The target is the sHSP domain of mouse heat shock protein beta-8.

Target sequence: RFGVPAEGRSPPPFPGEPWKVCVNVHSFKPEELMVKTKDGYVEVSGKHEEKQQEGGIVSKNFTKKIQLPAEVDPATVFASLSPEGLLIIEAPQVPPYSPFGESSFNNE

Starting minibinder sequence: QEEIPVSIGLGLFQDPRQAPRGAGEAFARFAAENLRERARSPDLARRMEAALLMMLDRYAPYFKSRREVREARRAIRRFAREKRRRLAQ

Co-folded model of the target and the binder:
């Protein structure tokens, strides 16, 4: 159904749902967060410093690696942060169907 | 492959049904930030442009008007073209 390269311009019957992962980062301000792709993963990290009442500083670090599906191009991964502290990571992905036979399109 | 930083857009994708006035402009600014910060080659800029346009189309039904969508699409194409030109220098 979905047209691959030969018919990529035509409207597909329906493109697949985007790949989407949500990460709770409520404890971090937007400027404390970093998202990047590397080696087939999305890495979400955060660093937060909190001043203690006795004067010390406590740092909290967070790192989460999420493997990208094979059908996701790392360059097309995008992130948004809700006011409630939910980080939404999305990317388009190739639909699971392929007219070429074997599941090489889904198991690459 | 190298590390590619991902820009974090604020407030746009959690609930597109809550899209405020100017959601198209906000999406275009989100696209511009991603292209500015992440596209380090003309090929990356083209791939990012295509993906951003696909995501715009997914969220388009929630925008207040078709004009907003058209303007955002035009802006995304312009940002990507401009980025490719700068990378070719």
């Amino acid at each position: 159904r979905f047209g691959v390269p030969a018919e990529g311009r035509s409207p597909p019957p329906f493109p697949g749902e985007p790949w989407k992962v949500c990460v709770n980062v409520h404890s971090f301000k937007p400027e404390e967060l970093m998202v990047k792709t590397k080696d087939g993963y999305v890495e979400v990290s955060g660093k937060h410093e909190e001043k203690q009442q006795e004067g010390g500083i406590v740092s909290k670090n967070f790192t989460k690696k999420i493997q990208l599906p094979a059908e996701v191009d790392p360059a097309t991964v995008f992130a948004s942060l809700s006011p409630e502290g939910l980080l939404i990571i999305e990317a388009p992905q190739v639909p699971p169907y392929s007219p070429f036979g074997e599941s090489s399109f889904n198991n690459e | 492959q190298e590390e590619i930083p991902v820009s974090i857009g604020l407030g746009l994708f959690q609930d597109p049904r809550q899209a405020p006035r100017g959601a198209g402009e906000a999406f275009a600014r989100f696209a511009a930030e991603n292209l500015r910060e992440r596209a380090r080659s003309p090929d990356l800029a083209r791939r990012m442009e295509a993906a951003l346009l696909m995501m715009l189309d997914r969220y388009a039904p929630y925008f207040k008007s078709r004009r907003e969508v058209r303007e955002a699409r035009r802006a995304i194409r312009r940002f990507a073209r401009e980025k490719r030109r700068r990378l070719a220098q």

All structures and binding effects described here are predicted by computation, and none was measured in a laboratory.

Q: What does Gln1→Arg + Arg38→Ile + Ala51→Ile do to the starting binder?

A: Gln1 grazes target Lys38 and Asp39. Binder Arg38, in helix 1, hydrogen-bonds to the target backbone at Ala75 and Val77, while Ala51, in helix 2, sits against target Thr76, Phe78 and Pro92. Predicted affinity falls sharply, and no reliable pose emerges. Lost hydrogen bonds or crowding at position 51 could be responsible.

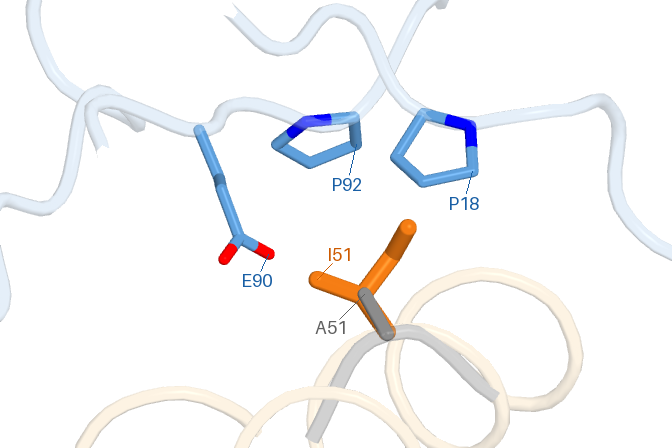
Ala51→Ile near target Pro18, Glu90 and Pro92, with the old side chain gray, the new one orange and target residues blue. In every panel, a dashed line is a polar contact in that particular model; only those that persist from model to model count as bonds in the text.

Q: How does Val6→Tyr + Gly11→Trp + Asn34→Tyr fare?

A: In the binder's opening loop, Val6 and Gly11 pair backbone to backbone with target Val35 and Leu81, respectively. Asn34, in helix 1, touches target Phe78. The variant is far inferior by the score, so the starting design remains the current lead. The binder cannot be placed with confidence, perhaps because the large rings do not fit.

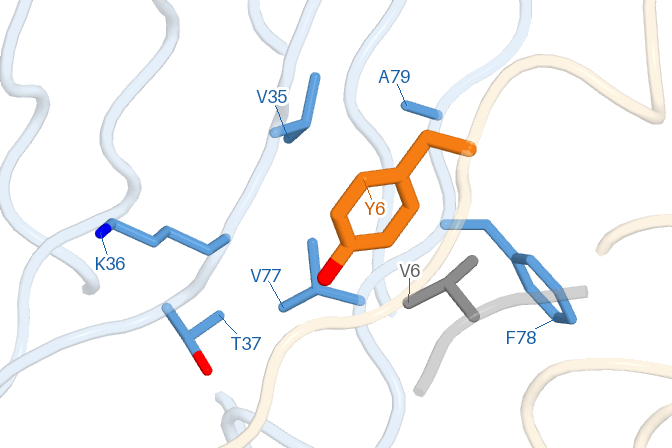
Val6→Tyr beside target Val35, Lys36, Phe78 and Ala79.

Q: What follows from Ala23→Gly + Met48→Leu + Met55→Lys?

A: Ala23 has no lasting target contact. In helix 2, Met48 touches target Ala75, and Met55 lies against target Phe78 and Glu90. Predicted affinity rises greatly, making this the current lead. Leu48 now meets Phe78, while Lys55 keeps its contact with that ring and adds a salt bridge to Glu90. Lysine plausibly suits this spot because it pairs a hydrocarbon stem with a positive tip, though no edit is tested alone.

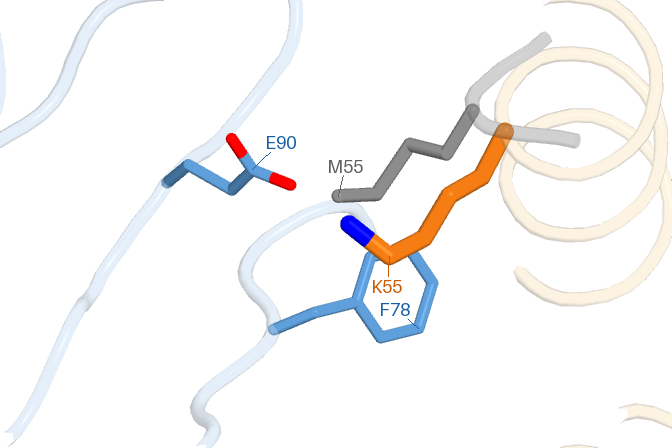
Met55→Lys with target Phe78 and Glu90.

Q: What about Gln1→His + Gln14→Thr + Asn34→Leu?

A: Gln1 only brushes the target, loop residue Gln14 rests on target Ser82, and Asn34 meets target Phe78. The predicted effect is strongly negative, with no trustworthy pose. Both variants that alter Asn34 so far do badly, which suggests a sensitive position without proving it.

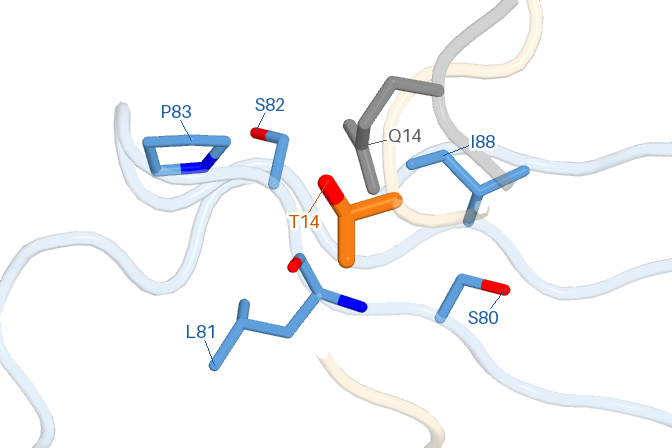
Gln14→Thr near target Ser80, Ser82 and Ile88.

Q: What happens with Ser7→Pro + Gly22→Glu?

A: Both are loop positions: Ser7 skims target Ala79, and Gly22 makes no consistent contact. The variant is superior by the score and becomes the current lead. Neither new residue gains a partner, so the contacts do not explain the result. Proline may stiffen the loop in a useful shape.

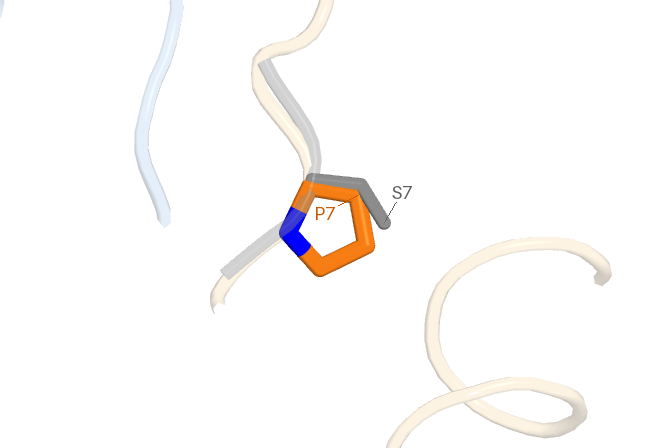
Ser7→Pro, with no target residue near enough to be drawn.

Q: How does Glu3→Asp + Met54→Phe compare?

A: Loop residue Glu3 forms salt bridges with target Lys36 and Lys38, and Met54, in helix 2, contacts target Pro92 and Pro96. Predicted affinity is essentially unchanged, and the edits are not kept. Asp3 retains both bridges. Phe54 keeps both prolines and adds target Pro15, while binder Leu48 loses target Phe78. Preserving the acid at one position and the hydrophobic character at the other may be enough.

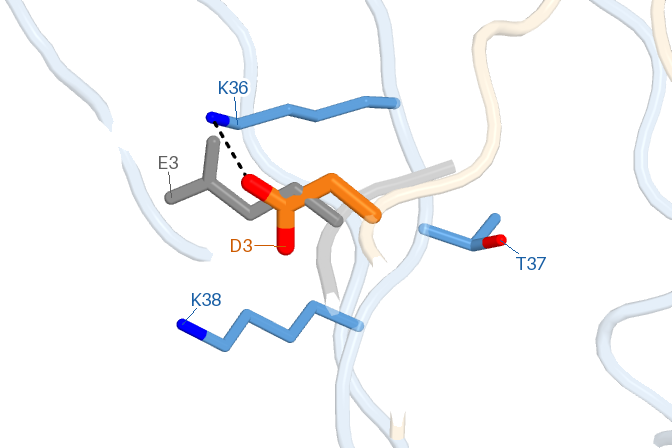
Glu3→Asp beside target Lys36, Thr37 and Lys38.

Q: Where does Glu3→His + Arg58→Ile take the design?

A: Glu3 pairs with those same lysines. Arg58, in helix 2, forms a salt bridge with target Glu17 and touches target Pro18, though it lies near the like charge of target Lys20. Predicted affinity falls. His3 hydrogen-bonds to target Glu43 but makes no salt bridges, and Ile58 loses touch with the target. The missing charge pairs are a likely cause.

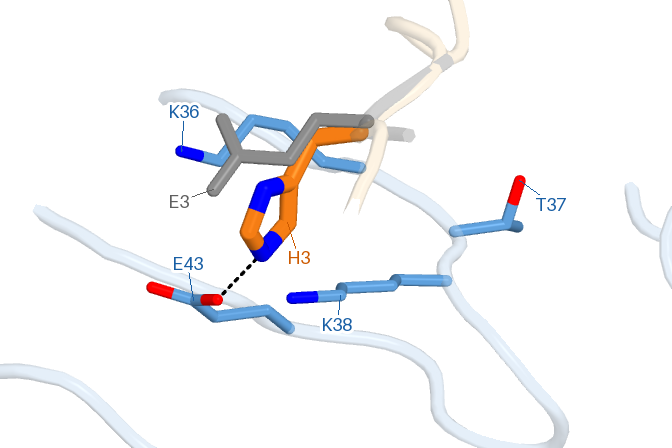
Glu3→His among target Lys36, Lys38 and Glu43.

Q: What comes of Gln14→Glu + Ala19→Met + Glu68→Asp?

A: In the current lead, Gln14 touches target Ile88 and makes a backbone hydrogen bond with target Lys20. Ala19, in the loop, and Glu68, in helix 3, have no stable target partners. The predicted effect is neutral, and the current lead stays. Glu14 keeps Ile88 and exchanges the hydrogen bond for contact with target Ser82, possibly an even trade.

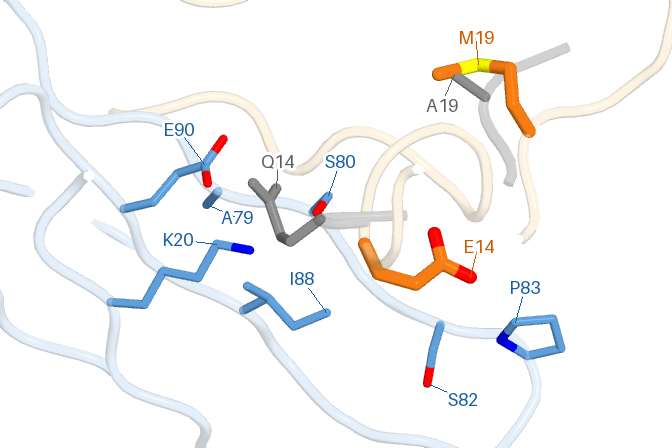
Gln14→Glu + Ala19→Met, with target Lys20, Ser82 and Ile88.

Q: And Gln14→Glu + Ala19→Met + Glu25→Arg?

A: Gln14 and Ala19 start as before, and Glu25, in helix 1, has no regular target contact. Predicted affinity rises slightly, and all three edits pass into the current lead. Glu14 again lies against target Ser82 and Ile88, while Met19 and Arg25 find no steady partner. Comparison with the previous variant points to gaining Arg25 or retaining Glu68, but the contacts offer no explanation.

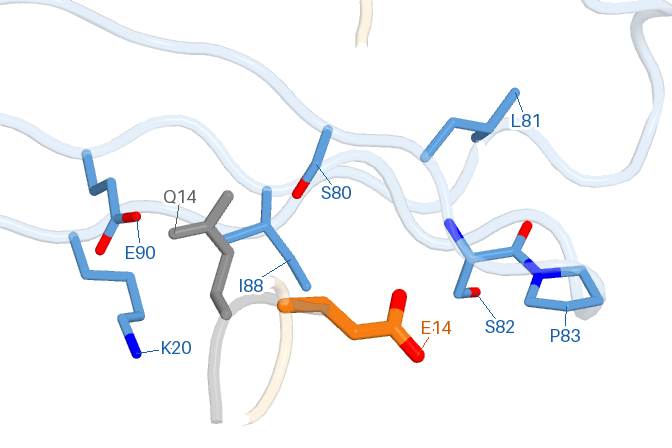
Gln14→Glu near target Lys20, Ser82 and Ile88.

Q: What is the effect of Phe30→Val + Asn34→Val + Leu48→Val?

A: All three helical residues press against target Phe78. Predicted affinity falls steeply. Val30 loses contact, Val34 scarcely reaches the ring, and Val48 only grazes target Ala75. Binder Gly9 also loses its backbone bonds to target Ala79 and Leu81. Valine, short and poorly suited to helices, probably cannot maintain the enclosure around Phe78.

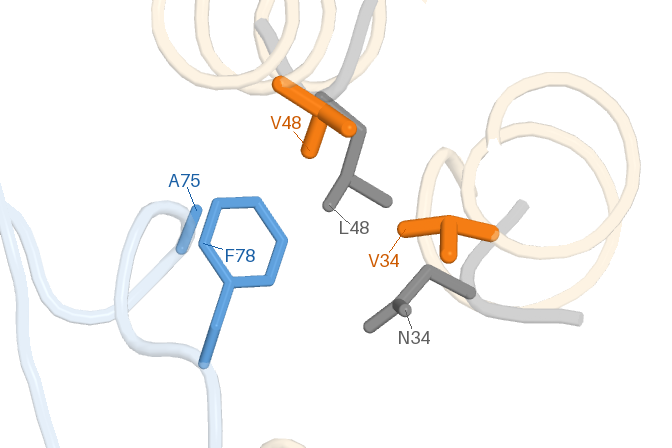
Leu48→Val + Asn34→Val, with target Ala75 and Phe78.

Q: How does the binder respond to Ile8→Tyr + Leu44→Ile?

A: Loop residue Ile8 nestles among target Leu33, Val35, Ser80, Leu81 and Leu87, while Leu44, in helix 2, brushes target Ala75. The variant is about level by the score and is not adopted. Tyr8 keeps those neighbours and hydrogen-bonds to the target backbone at Pro30 and Leu33, and Ile44 stays marginal. This largely hydrophobic patch appears to accept a ring, although the added contacts bring no clear net benefit.

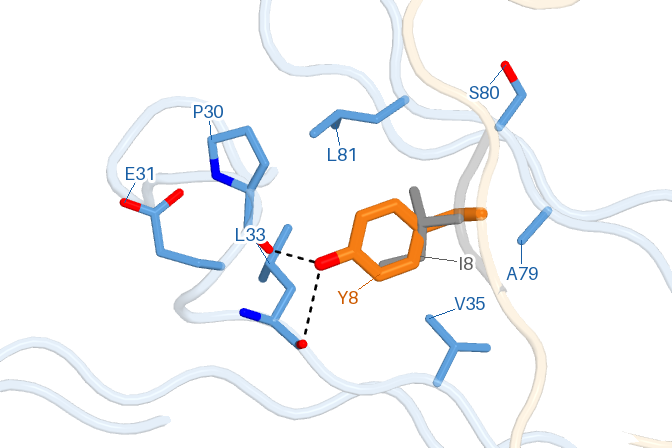
Ile8→Tyr among target Pro30, Leu33, Val35 and Leu81.

Q: What does Leu10→Met + Arg38→Tyr + Ala51→Gln produce?

A: Leu10, in the loop, leans on target Pro30 and Leu81. Arg38 hydrogen-bonds to the target backbone at Pro74, Ala75 and Val77, and Ala51 fits against target Thr76 and Phe78. The predicted effect is large and negative, leaving no dependable pose. As in the first variant, Arg38 is removed and Ala51 enlarged together, so either or both may matter.

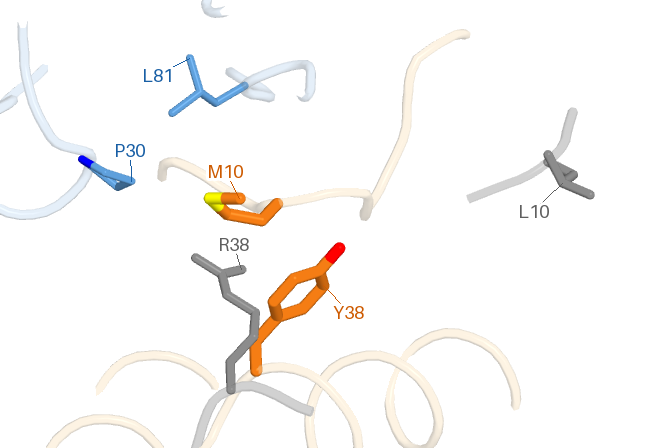
Arg38→Tyr + Leu10→Met, with target Pro30 and Leu81.

Q: How does Ala28→Leu + Lys55→Leu turn out?

A: Ala28, in helix 1, lacks a steady target partner, while Lys55 engages target Phe78 and Glu90. The variant is probably inferior by the score and is set aside. Leu28 gains no contact, and Leu55 keeps Phe78 without the salt bridge. That loss may contribute, but so may the added bulk at position 28.

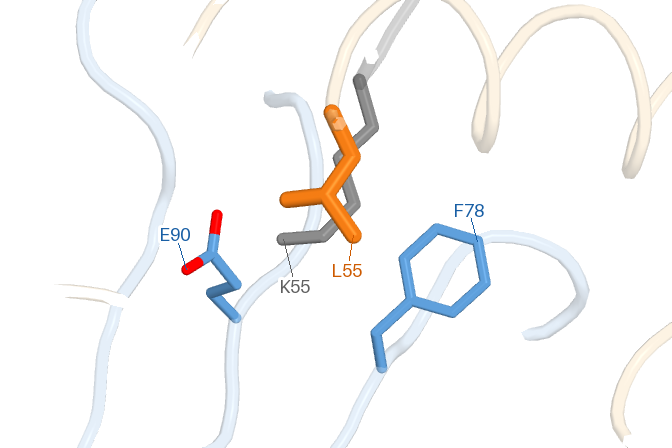
Lys55→Leu beside target Phe78 and Glu90.

Q: What results from Ile8→Arg + Leu10→Pro + Gly24→Ser?

A: Ile8 and Leu10 cover the hydrophobic patch around target Leu81, and Gly24, in helix 1, makes no lasting contact. Predicted affinity falls, and the binder shifts position. Arg8 lies against target Pro30 and Glu31, while neither Pro10 nor Ser24 holds a contact. The patch likely disfavors a buried charge, and proline may distort this part of the loop.

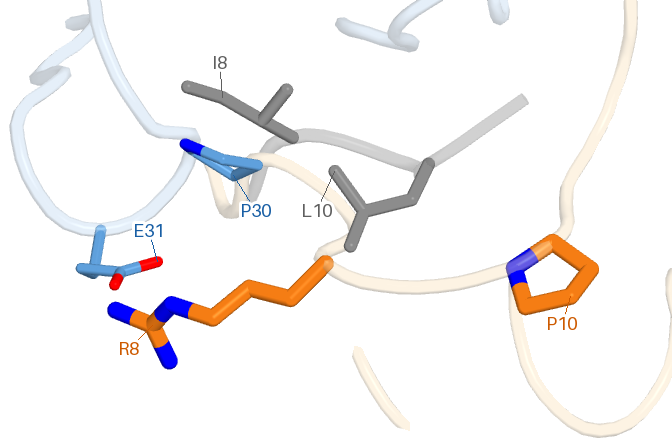
Ile8→Arg + Leu10→Pro, with target Pro30 and Glu31.

Q: What does Glu3→Arg + Val6→Leu + Asp57→Glu bring?

A: Glu3 forms a salt bridge with target Lys36, Val6 contacts target Val35, Lys36 and Phe78, and Asp57, in helix 2, has no firm contact. The predicted effect is negative, and the pose moves. Arg3 and Glu57 only skim the target, Leu6 occupies much of the patch that held binder Ile8, and binder Ile4 loses its backbone bond to target Thr37. Repulsion from the target's lysines or the longer side chain at position 6 may push the loop out of register.

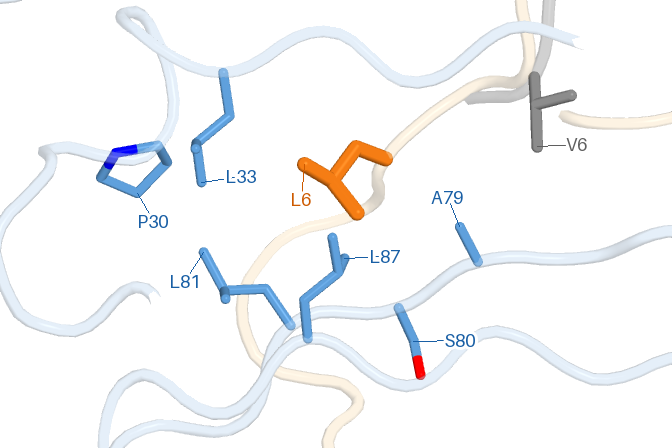
Val6→Leu among target Leu33, Ala79, Leu81 and Leu87.

Q: How does Glu14→Gln + Lys55→Leu perform?

A: Glu14 touches target Ser82 and Ile88, and Lys55 meets target Phe78 and Glu90. Predicted affinity holds about steady, so the current lead stands. Leu55 touches both partners without a salt bridge, while Gln14 hydrogen-bonds to target Ser80 and Glu90. Either those bonds compensate, or the bridge matters only modestly.

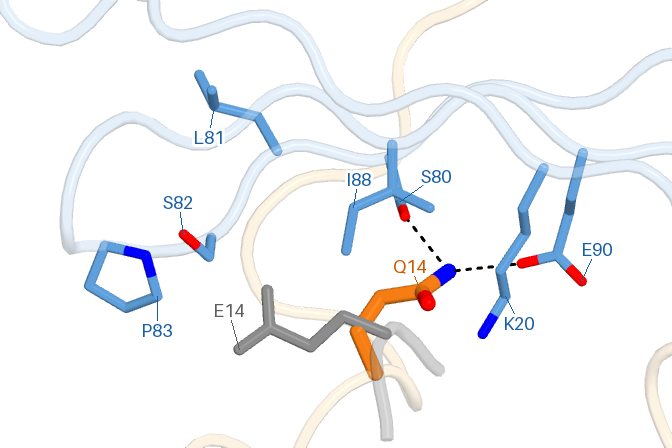
Glu14→Gln near target Ser80, Ile88 and Glu90.

Q: Which design is best overall?

A: It is the current lead, far superior to the start by the score and with a confidently predicted interface. It carries Ser7→Pro + Gln14→Glu + Ala19→Met + Gly22→Glu + Ala23→Gly + Glu25→Arg + Met48→Leu + Met55→Lys.

Final sequence: QEEIPVPIGLGLFEDPRQMPREGGRAFARFAAENLRERARSPDLARRLEAALLMKLDRYAPYFKSRREVREARRAIRRFAREKRRRLAQ

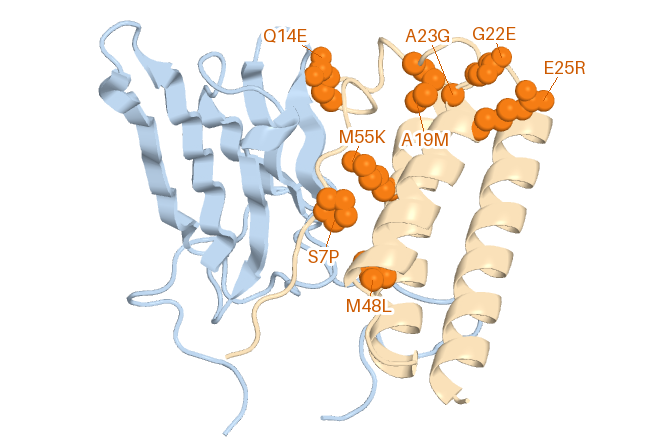
The final complex, with the target pale blue, the binder pale orange and side chains that differ from the start as orange spheres.

Q: What does this target want from a binder?

A: The predictions favor an extended loop whose backbone, at binder positions 4, 6, 9 and 11, pairs with the target's strands. Along it they favor an acid at 3 facing the target's lysines, compact valine at 6, isoleucine or tyrosine at 8, and leucine at 10.

On the helices, they favor surrounding target Phe78 with binder Phe30, Asn34, Leu48, Ala51, Leu52 and Lys55, while binder Arg38 bonds to the nearby target backbone. Position 54 suits a hydrophobic side chain, and target Glu90 may benefit from a polar partner.

They disfavor variants that shrink the residues around Phe78, replace Arg38 while enlarging Ala51, add bulk at 6, or put a positive charge at 3 or 8. Because the edits come in groups, each single-position preference remains an inference.